The target was DNA ligase from Vibrio.

Target sequence: MSTDCPQCQSLMQWQKKTDKNQPVYQCDYCQLSFIKLAICPTCDSELTYLNACGSSSLFCPQCNELKSKSTAMTKLAQR

Starting minibinder, 76 residues: SPHFPFDEEKFKKLFKKNRKKGVSYFLSYLKNGEPVQGEDADDEEVEETMRYLIKMGKNGKSEKARKFYELVKELL

Computed backbone of the complex, before any changes:
Amino acid sequence: MSTDCPQCQSLMQWQKKTDKNQPVYQCDYCQLSFIKLAICPTCDSELTYLNACGSSSLFCPQCNELKSKSTAMTKLAQR
Amino acid sequence: SPHFPFDEEKFKKLFKKNRKKGVSYFLSYLKNGEPVQGEDADDEEVEETMRYLIKMGKNGKSEKARKFYELVKELL
């Protein structure tokens, strides 16, 4: 899944992670920043990023279980 | 923020040894030496950053991104 700007479709630049380990991207053309949210495919709640050893795992607090990154949906929330 | 003198040989050494460290060093250069938490990036985010810099460098959109592209194309 690419991380393209939802407004202009330009490839965005990864910037940093928030205190909740959420990746932040910026579109230089639109001058907008986005948080890439992971969304539970079962219940549509926001997944929690669990980072370890150079990888990210996804936890759904509503389902109380880990979710696969391959099946999770993404949503770009403007900062 | 202070000027960040970019050391190409240091970048190449870091990038060959550990892509995250190479990318993190380059991101500090992009931000004029401001600390960058590129080590917090997971492997997918490192790859996304590299694709972004290569694309922007190929397209002539940034002189610093062009430097990234030229440095890594012989290392990949």

All structures and changes in binding described here were computed, not measured.

## Candidate 1

L27→I and A41→L made the design more likely to bind, by the model. Binder position 27, in helix 2, and position 41, in a loop, lay against target W14 both before and after. Binder V36 and D40 now joined them there, and binder K31 gained a hydrogen bond to the backbone of target Q15, while binder E48 lost one to target T3. The larger leucine may have helped enclose the tryptophan ring, although neither substitution was tested alone. This candidate became the parent.

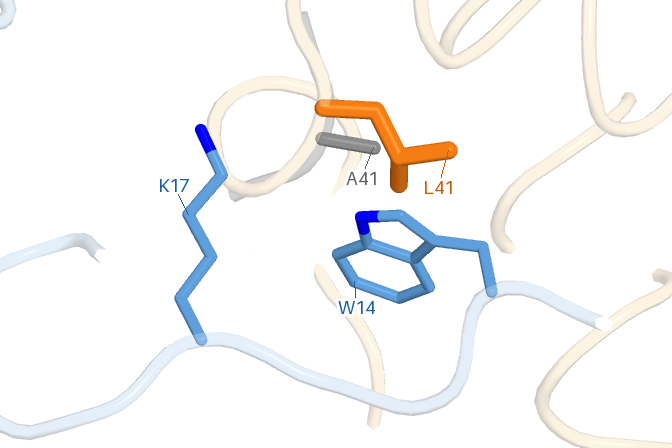
A41→L beside target W14 and K17, with the old side chain gray, the new one orange and target residues blue. Each close-up shows one of several predicted models, with close polar atoms joined by dashes; the text counts only contacts that most of the models share.

## Candidate 2

With E48→N and K55→Y, both in helix 3, computed binding fell sharply. The parent's E48 touched target T3 and Y25, hydrogen-bonded to Y25 and formed a salt bridge with target K36, while its K55 rested on target L11. The candidate could not be placed reliably on the target. Asparagine is shorter than glutamate and cannot form a salt bridge, but the bulky tyrosine could also have been responsible.

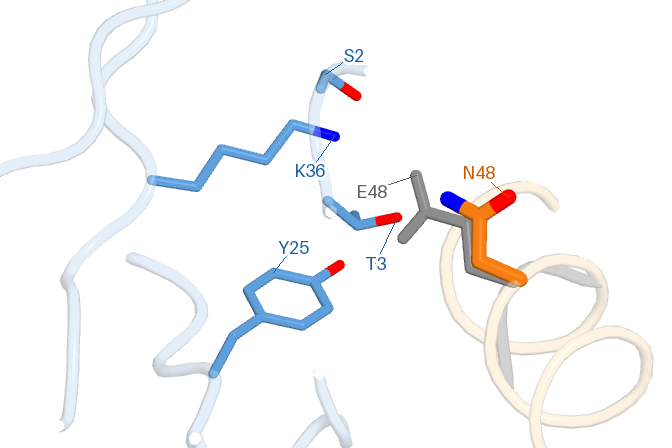
E48→N overlaid on the parent's pose, near target T3, Y25 and K36.

## Candidate 3

K31→S and Y52→K left the design far less likely to bind, by the model. In the parent, K31 reached from helix 2 to the backbone of target Q15, and Y52 in helix 3 lay across target L11, M12 and Q13 while hydrogen-bonding to D28. No dependable complex emerged. Serine may have been too short, or lysine a poor replacement for an aromatic ring.

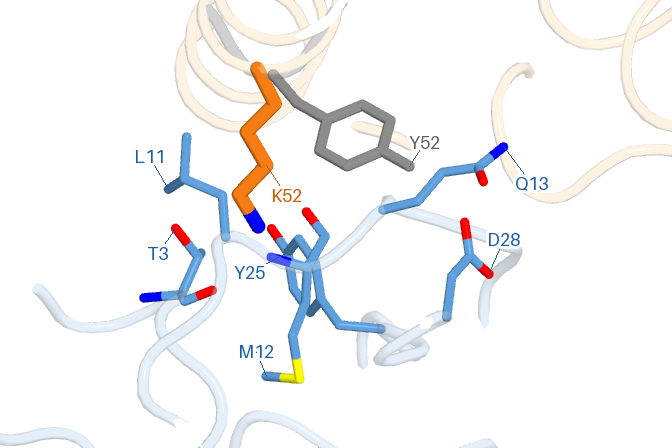
Y52→K superimposed on the parent's pose, with target L11, M12, Q13 and D28.

## Candidate 4

Computed binding went up with Q37→S, K55→T and K61→S. Binder loop positions 37 and 61 made no consistent contact with the target in either form, and T55 leaned on target L11 as the lysine had. These contacts did not explain the gain. All three substitutions were carried forward in the new parent.

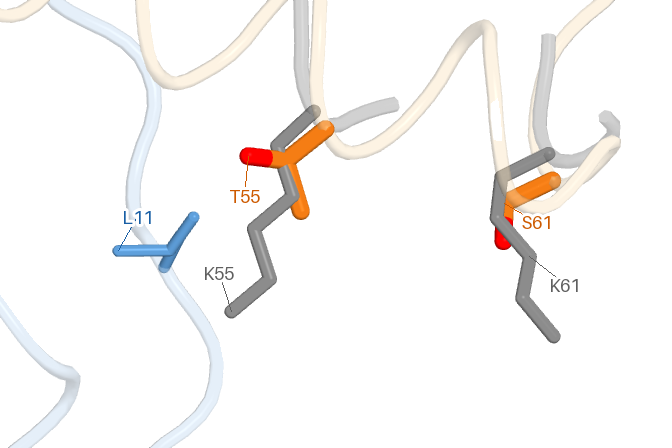
K55→T and K61→S, shown with target L11.

## Candidate 5

D42→K and E44→R sent computed binding steeply down. The parent's D42, in a loop, formed a salt bridge with target K69, and its E44, in helix 3, formed another with target K36. Reversing both charges left the binder without a credible placement, plausibly because positive side chains would have faced the two lysines.

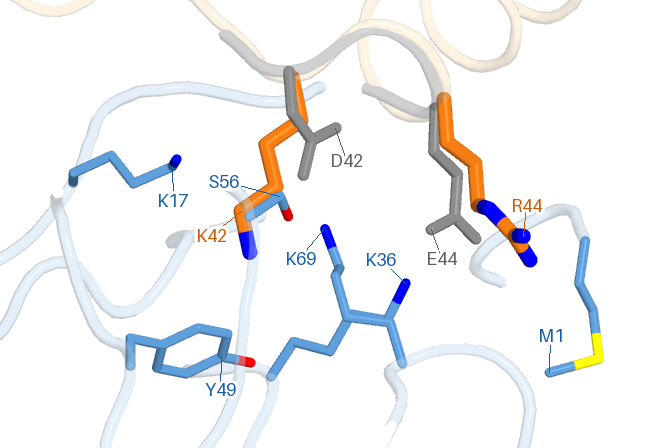
D42→K and E44→R laid over the parent's pose, among target residues including K36 and K69.

## Candidate 6

With E44→R alone, the design was much less likely to bind, by the model. The acid that had paired with target K36 was gone, and no trustworthy binding arrangement was found. This single reversal was therefore enough for a large loss, probably through repulsion or the added bulk of arginine. The separate effect of D42→K remained unknown.

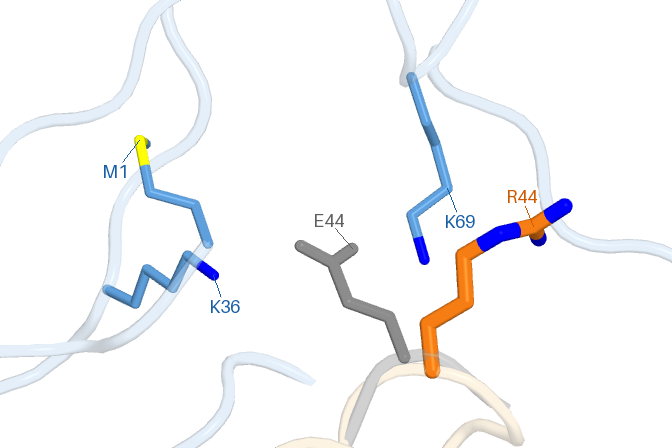
E44→R on the parent's pose, with target M1, K36 and K69.

## Candidate 7

Y52→L lowered computed binding greatly. The binder's tyrosine had offered a ring to target L11, M12 and Q13 and a hydrogen bond to D28, and without it the binder's position became uncertain. Leucine is hydrophobic but has neither a flat aromatic face nor a hydroxyl, so the site appeared to need one or both.

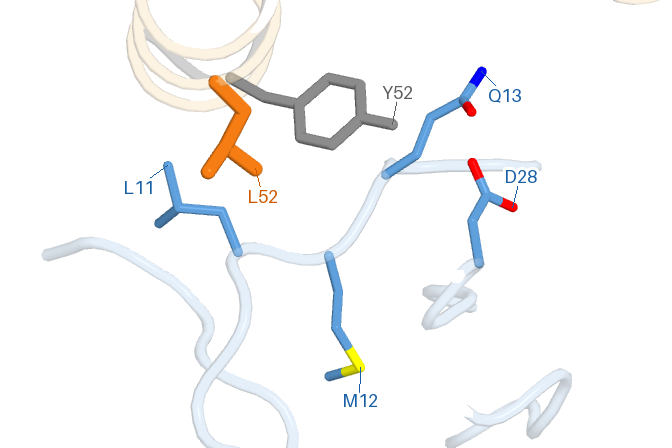
Y52→L overlaid on the parent's pose, against target L11, M12, Q13 and D28.

## Candidate 8

After I27→L and R51→S, the model rated the design far less likely to bind. The parent's I27 sat against target W14, whereas its R51, in helix 3, only grazed target M1 and S2. The candidate had no reliable structure with the target. Leucine at 27 had contacted W14 in the starting design, which cast some suspicion on R51→S without isolating it.

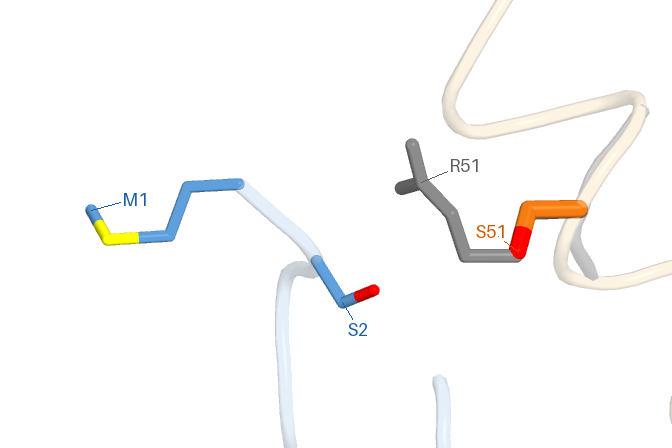
R51→S superimposed on the parent's pose, near target M1 and S2.

## Candidate 9

I27→L, R51→H and Y52→L together brought a large drop in computed binding. They altered the binder's side chains at target W14, beside M1 and S2, and over L11 to Q13, and no convincing complex resulted. Y52→L had already caused a large loss by itself, so little could be learned about the other two.

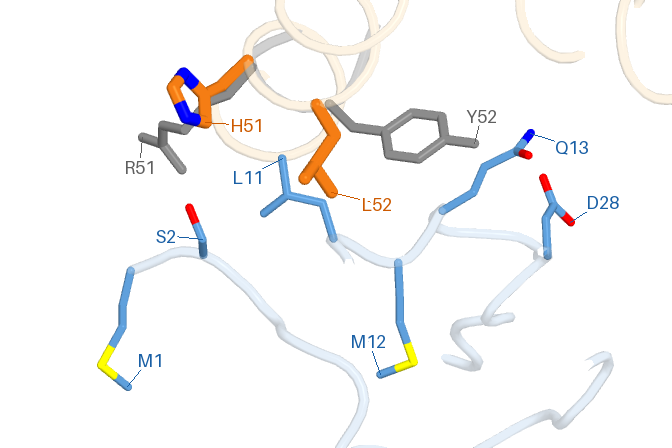
Y52→L and R51→H on the parent's pose, with target M1, S2, L11, M12, Q13 and D28.

## Candidate 10

Computed binding went far down with K31→M and E48→P. The parent's K31 had bonded to the backbone of target Q15, and its E48 had engaged target Y25 and K36. The candidate's contacts were too uncertain to read. Neither new side chain could be expected to reproduce those polar interactions, and proline may also have distorted helix 3.

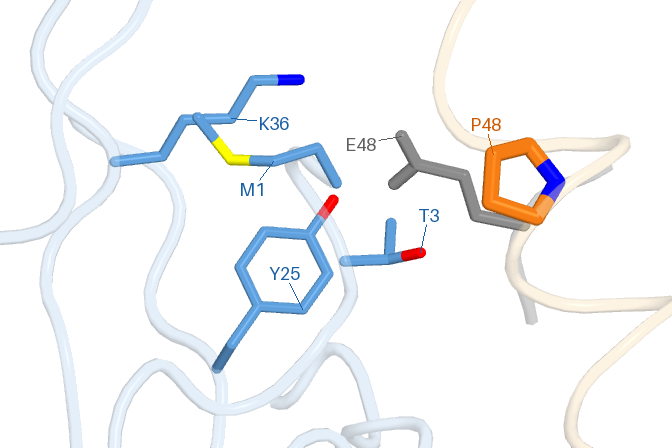
E48→P, with target M1, T3, Y25 and K36.

## Candidate 11

R51→Q made the design much less likely to bind, by the model. Although the binder's arginine had merely brushed target M1 and S2, glutamine left no well-defined placement. Such slight contacts did not account for the loss. Arginine's charge or length may have mattered, which would also fit the candidates carrying serine and histidine here.

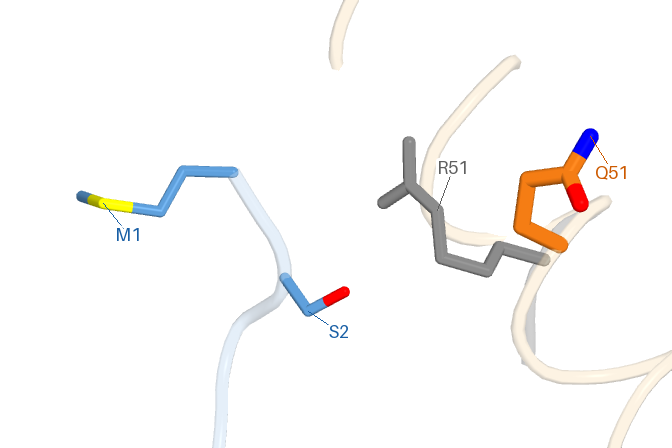
R51→Q laid over the parent's pose, beside target M1 and S2.

## Candidate 12

With L41→A and E44→D, computed binding dropped heavily. The binder shifted on the target: its D44 paired with target K17, whereas E44 had paired with K36. Binder D42 also bridged to K17, and binder E48 moved against target W14. Meanwhile, binder A41 made no steady contact, I27 and V36 left W14, and K31 lost its bond to the target Q15 backbone. The new salt bridges apparently did not make up for the dismantled cluster around the tryptophan, though either shortened side chain could have caused the shift.

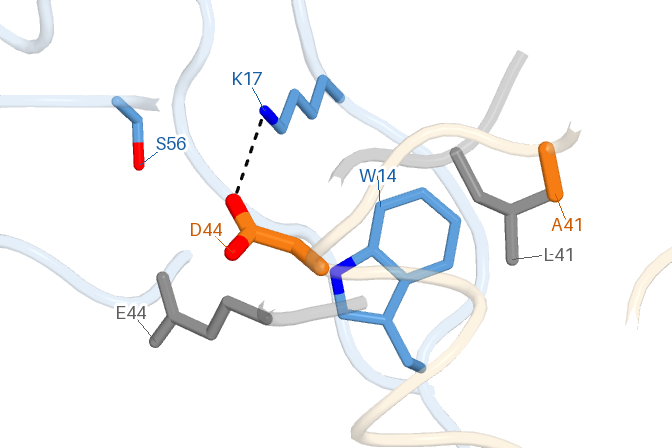
E44→D and L41→A, with the parent overlaid on the new pose, near target W14, K17 and S56.

## Candidate 13

E48→Y raised computed binding. The binder gave up the glutamate's salt bridge with target K36 and its hydrogen bond to Y25. In exchange, the tyrosine nestled against target T3, L11, M12 and Y25, and hydrogen-bonded to D4 and to the backbone of T3 and M12. Binder K31 also added a second bond to target Q15. A large ring with a polar tip seemed to suit this partly hydrophobic, partly polar patch better than a charge did. This candidate became the parent.

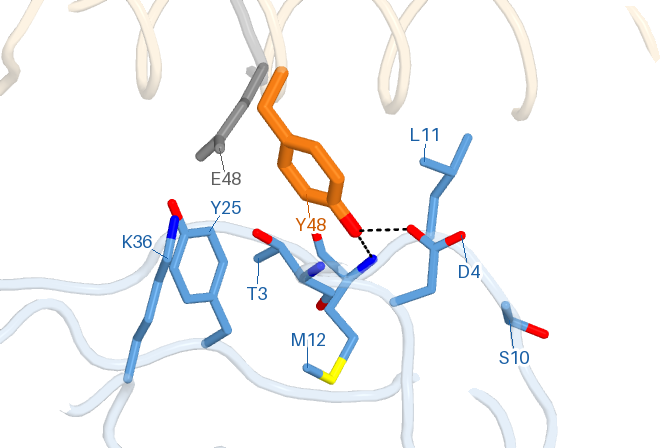
E48→Y among target T3, D4, L11, M12, Y25 and K36.

## Candidate 14

K31→Q and Y48→F gave a design far less likely to bind, by the model. Binder Q31 kept only the backbone hydrogen bond to target Q15, and F48 touched only target T3, with none of the tyrosine's hydrogen bonds. Binder E45 lost its bond to target W14, while binder E44 regained a salt bridge with target K36. The tyrosine's hydroxyl may have held the ring in place, but K31→Q could have shared in the loss.

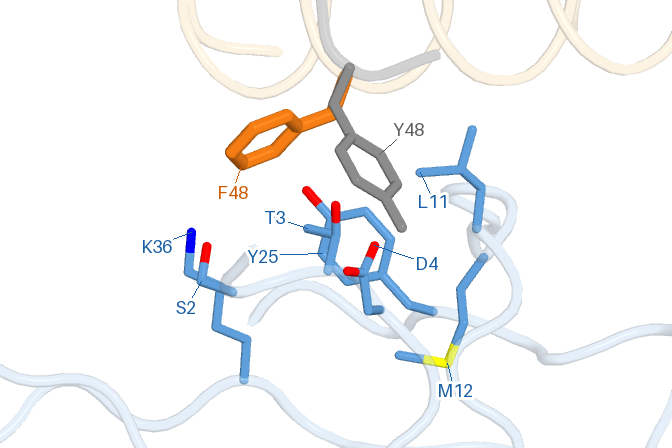
Y48→F, shown with target T3, D4, L11, M12 and Y25.

## Candidate 15

Computed binding fell a long way with L30→V, Y48→L and M56→K. Binder position 30, in helix 2, stayed in marginal contact with target Q13, and position 56, in helix 3, went from skimming target Y29 to skimming D28. Binder L48 retained only target Y25. Elsewhere, binder K31 lost one bond to target Q15 and binder E45 lost its bond to target W14, although binder E44 again bridged to target K36. The shrunken footprint at 48 was the likeliest cause, but it was not isolated.

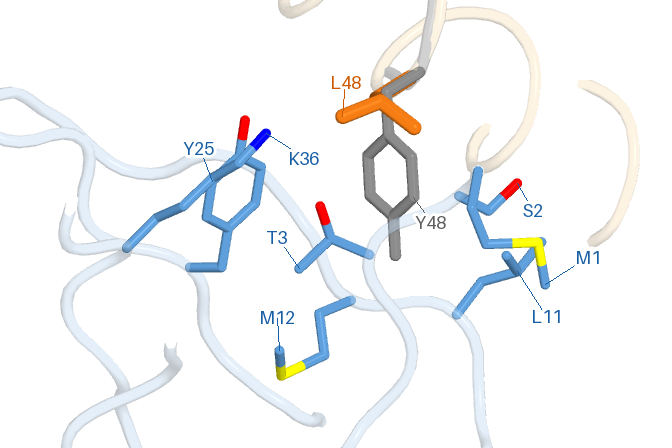
Y48→L near target T3, L11, M12, Y25 and K36.

## Candidate 16

L41→F and Y48→K left the design much less likely to bind, by the model. The parent's L41 had pressed against target W14, and its Y48 had filled the patch around target M12 and Y25. No reliable complex was predicted. Phenylalanine may have crowded the tryptophan, or the lysine, ringless and positive, may have fitted poorly near target K36. The parent was kept.

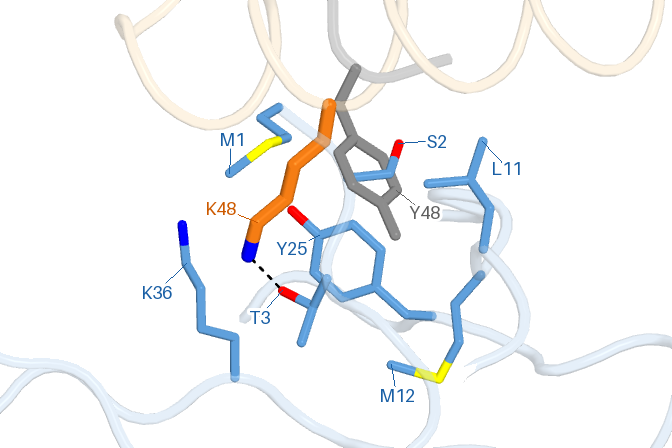
Y48→K, with target T3, L11, M12, Y25 and K36.

## Final design

The best design was candidate 13, which carried L27→I, Q37→S, A41→L, E48→Y, K55→T and K61→S. Its computed binding was far above that of the start, and its interface was predicted with confidence.

Final sequence: SPHFPFDEEKFKKLFKKNRKKGVSYFISYLKNGEPVSGEDLDDEEVEYTMRYLITMGKNGSSEKARKFYELVKELL

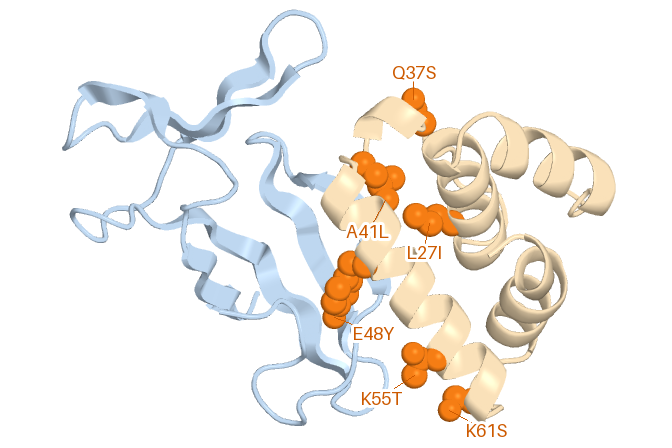
The whole final complex, with the target pale blue, the binder pale orange and side chains that differ from the start as orange spheres.

## What the predictions favored

The predictions favored a binder that covered two patches. At the first, target W14 was surrounded by binder I27, V36, D40, L41 and E45, with branched aliphatic side chains at 27 and 41. Polar contacts framed this cluster: binder E45 hydrogen-bonded to W14 and formed a salt bridge with target K17, binder K31 bonded to target Q15, and binder D42 paired with target K69.

At the second, around target L11 and M12, the model preferred tyrosines at binder positions 48 and 52, each combining ring packing with a hydrogen bond to a target aspartate, D4 and D28 respectively. Binder R51 and T55 added contacts with L11. Arginine at 51 and glutamate at 44 were both worth keeping, since a single substitution at either sharply lowered computed binding.

The predictions argued against a positive charge at binder position 44, leucine at 52 and glutamine at 51. Less directly, from combined substitutions, they also discouraged replacing K31, shrinking or enlarging L41, and exchanging Y48 for a side chain that lacked its ring or its hydroxyl.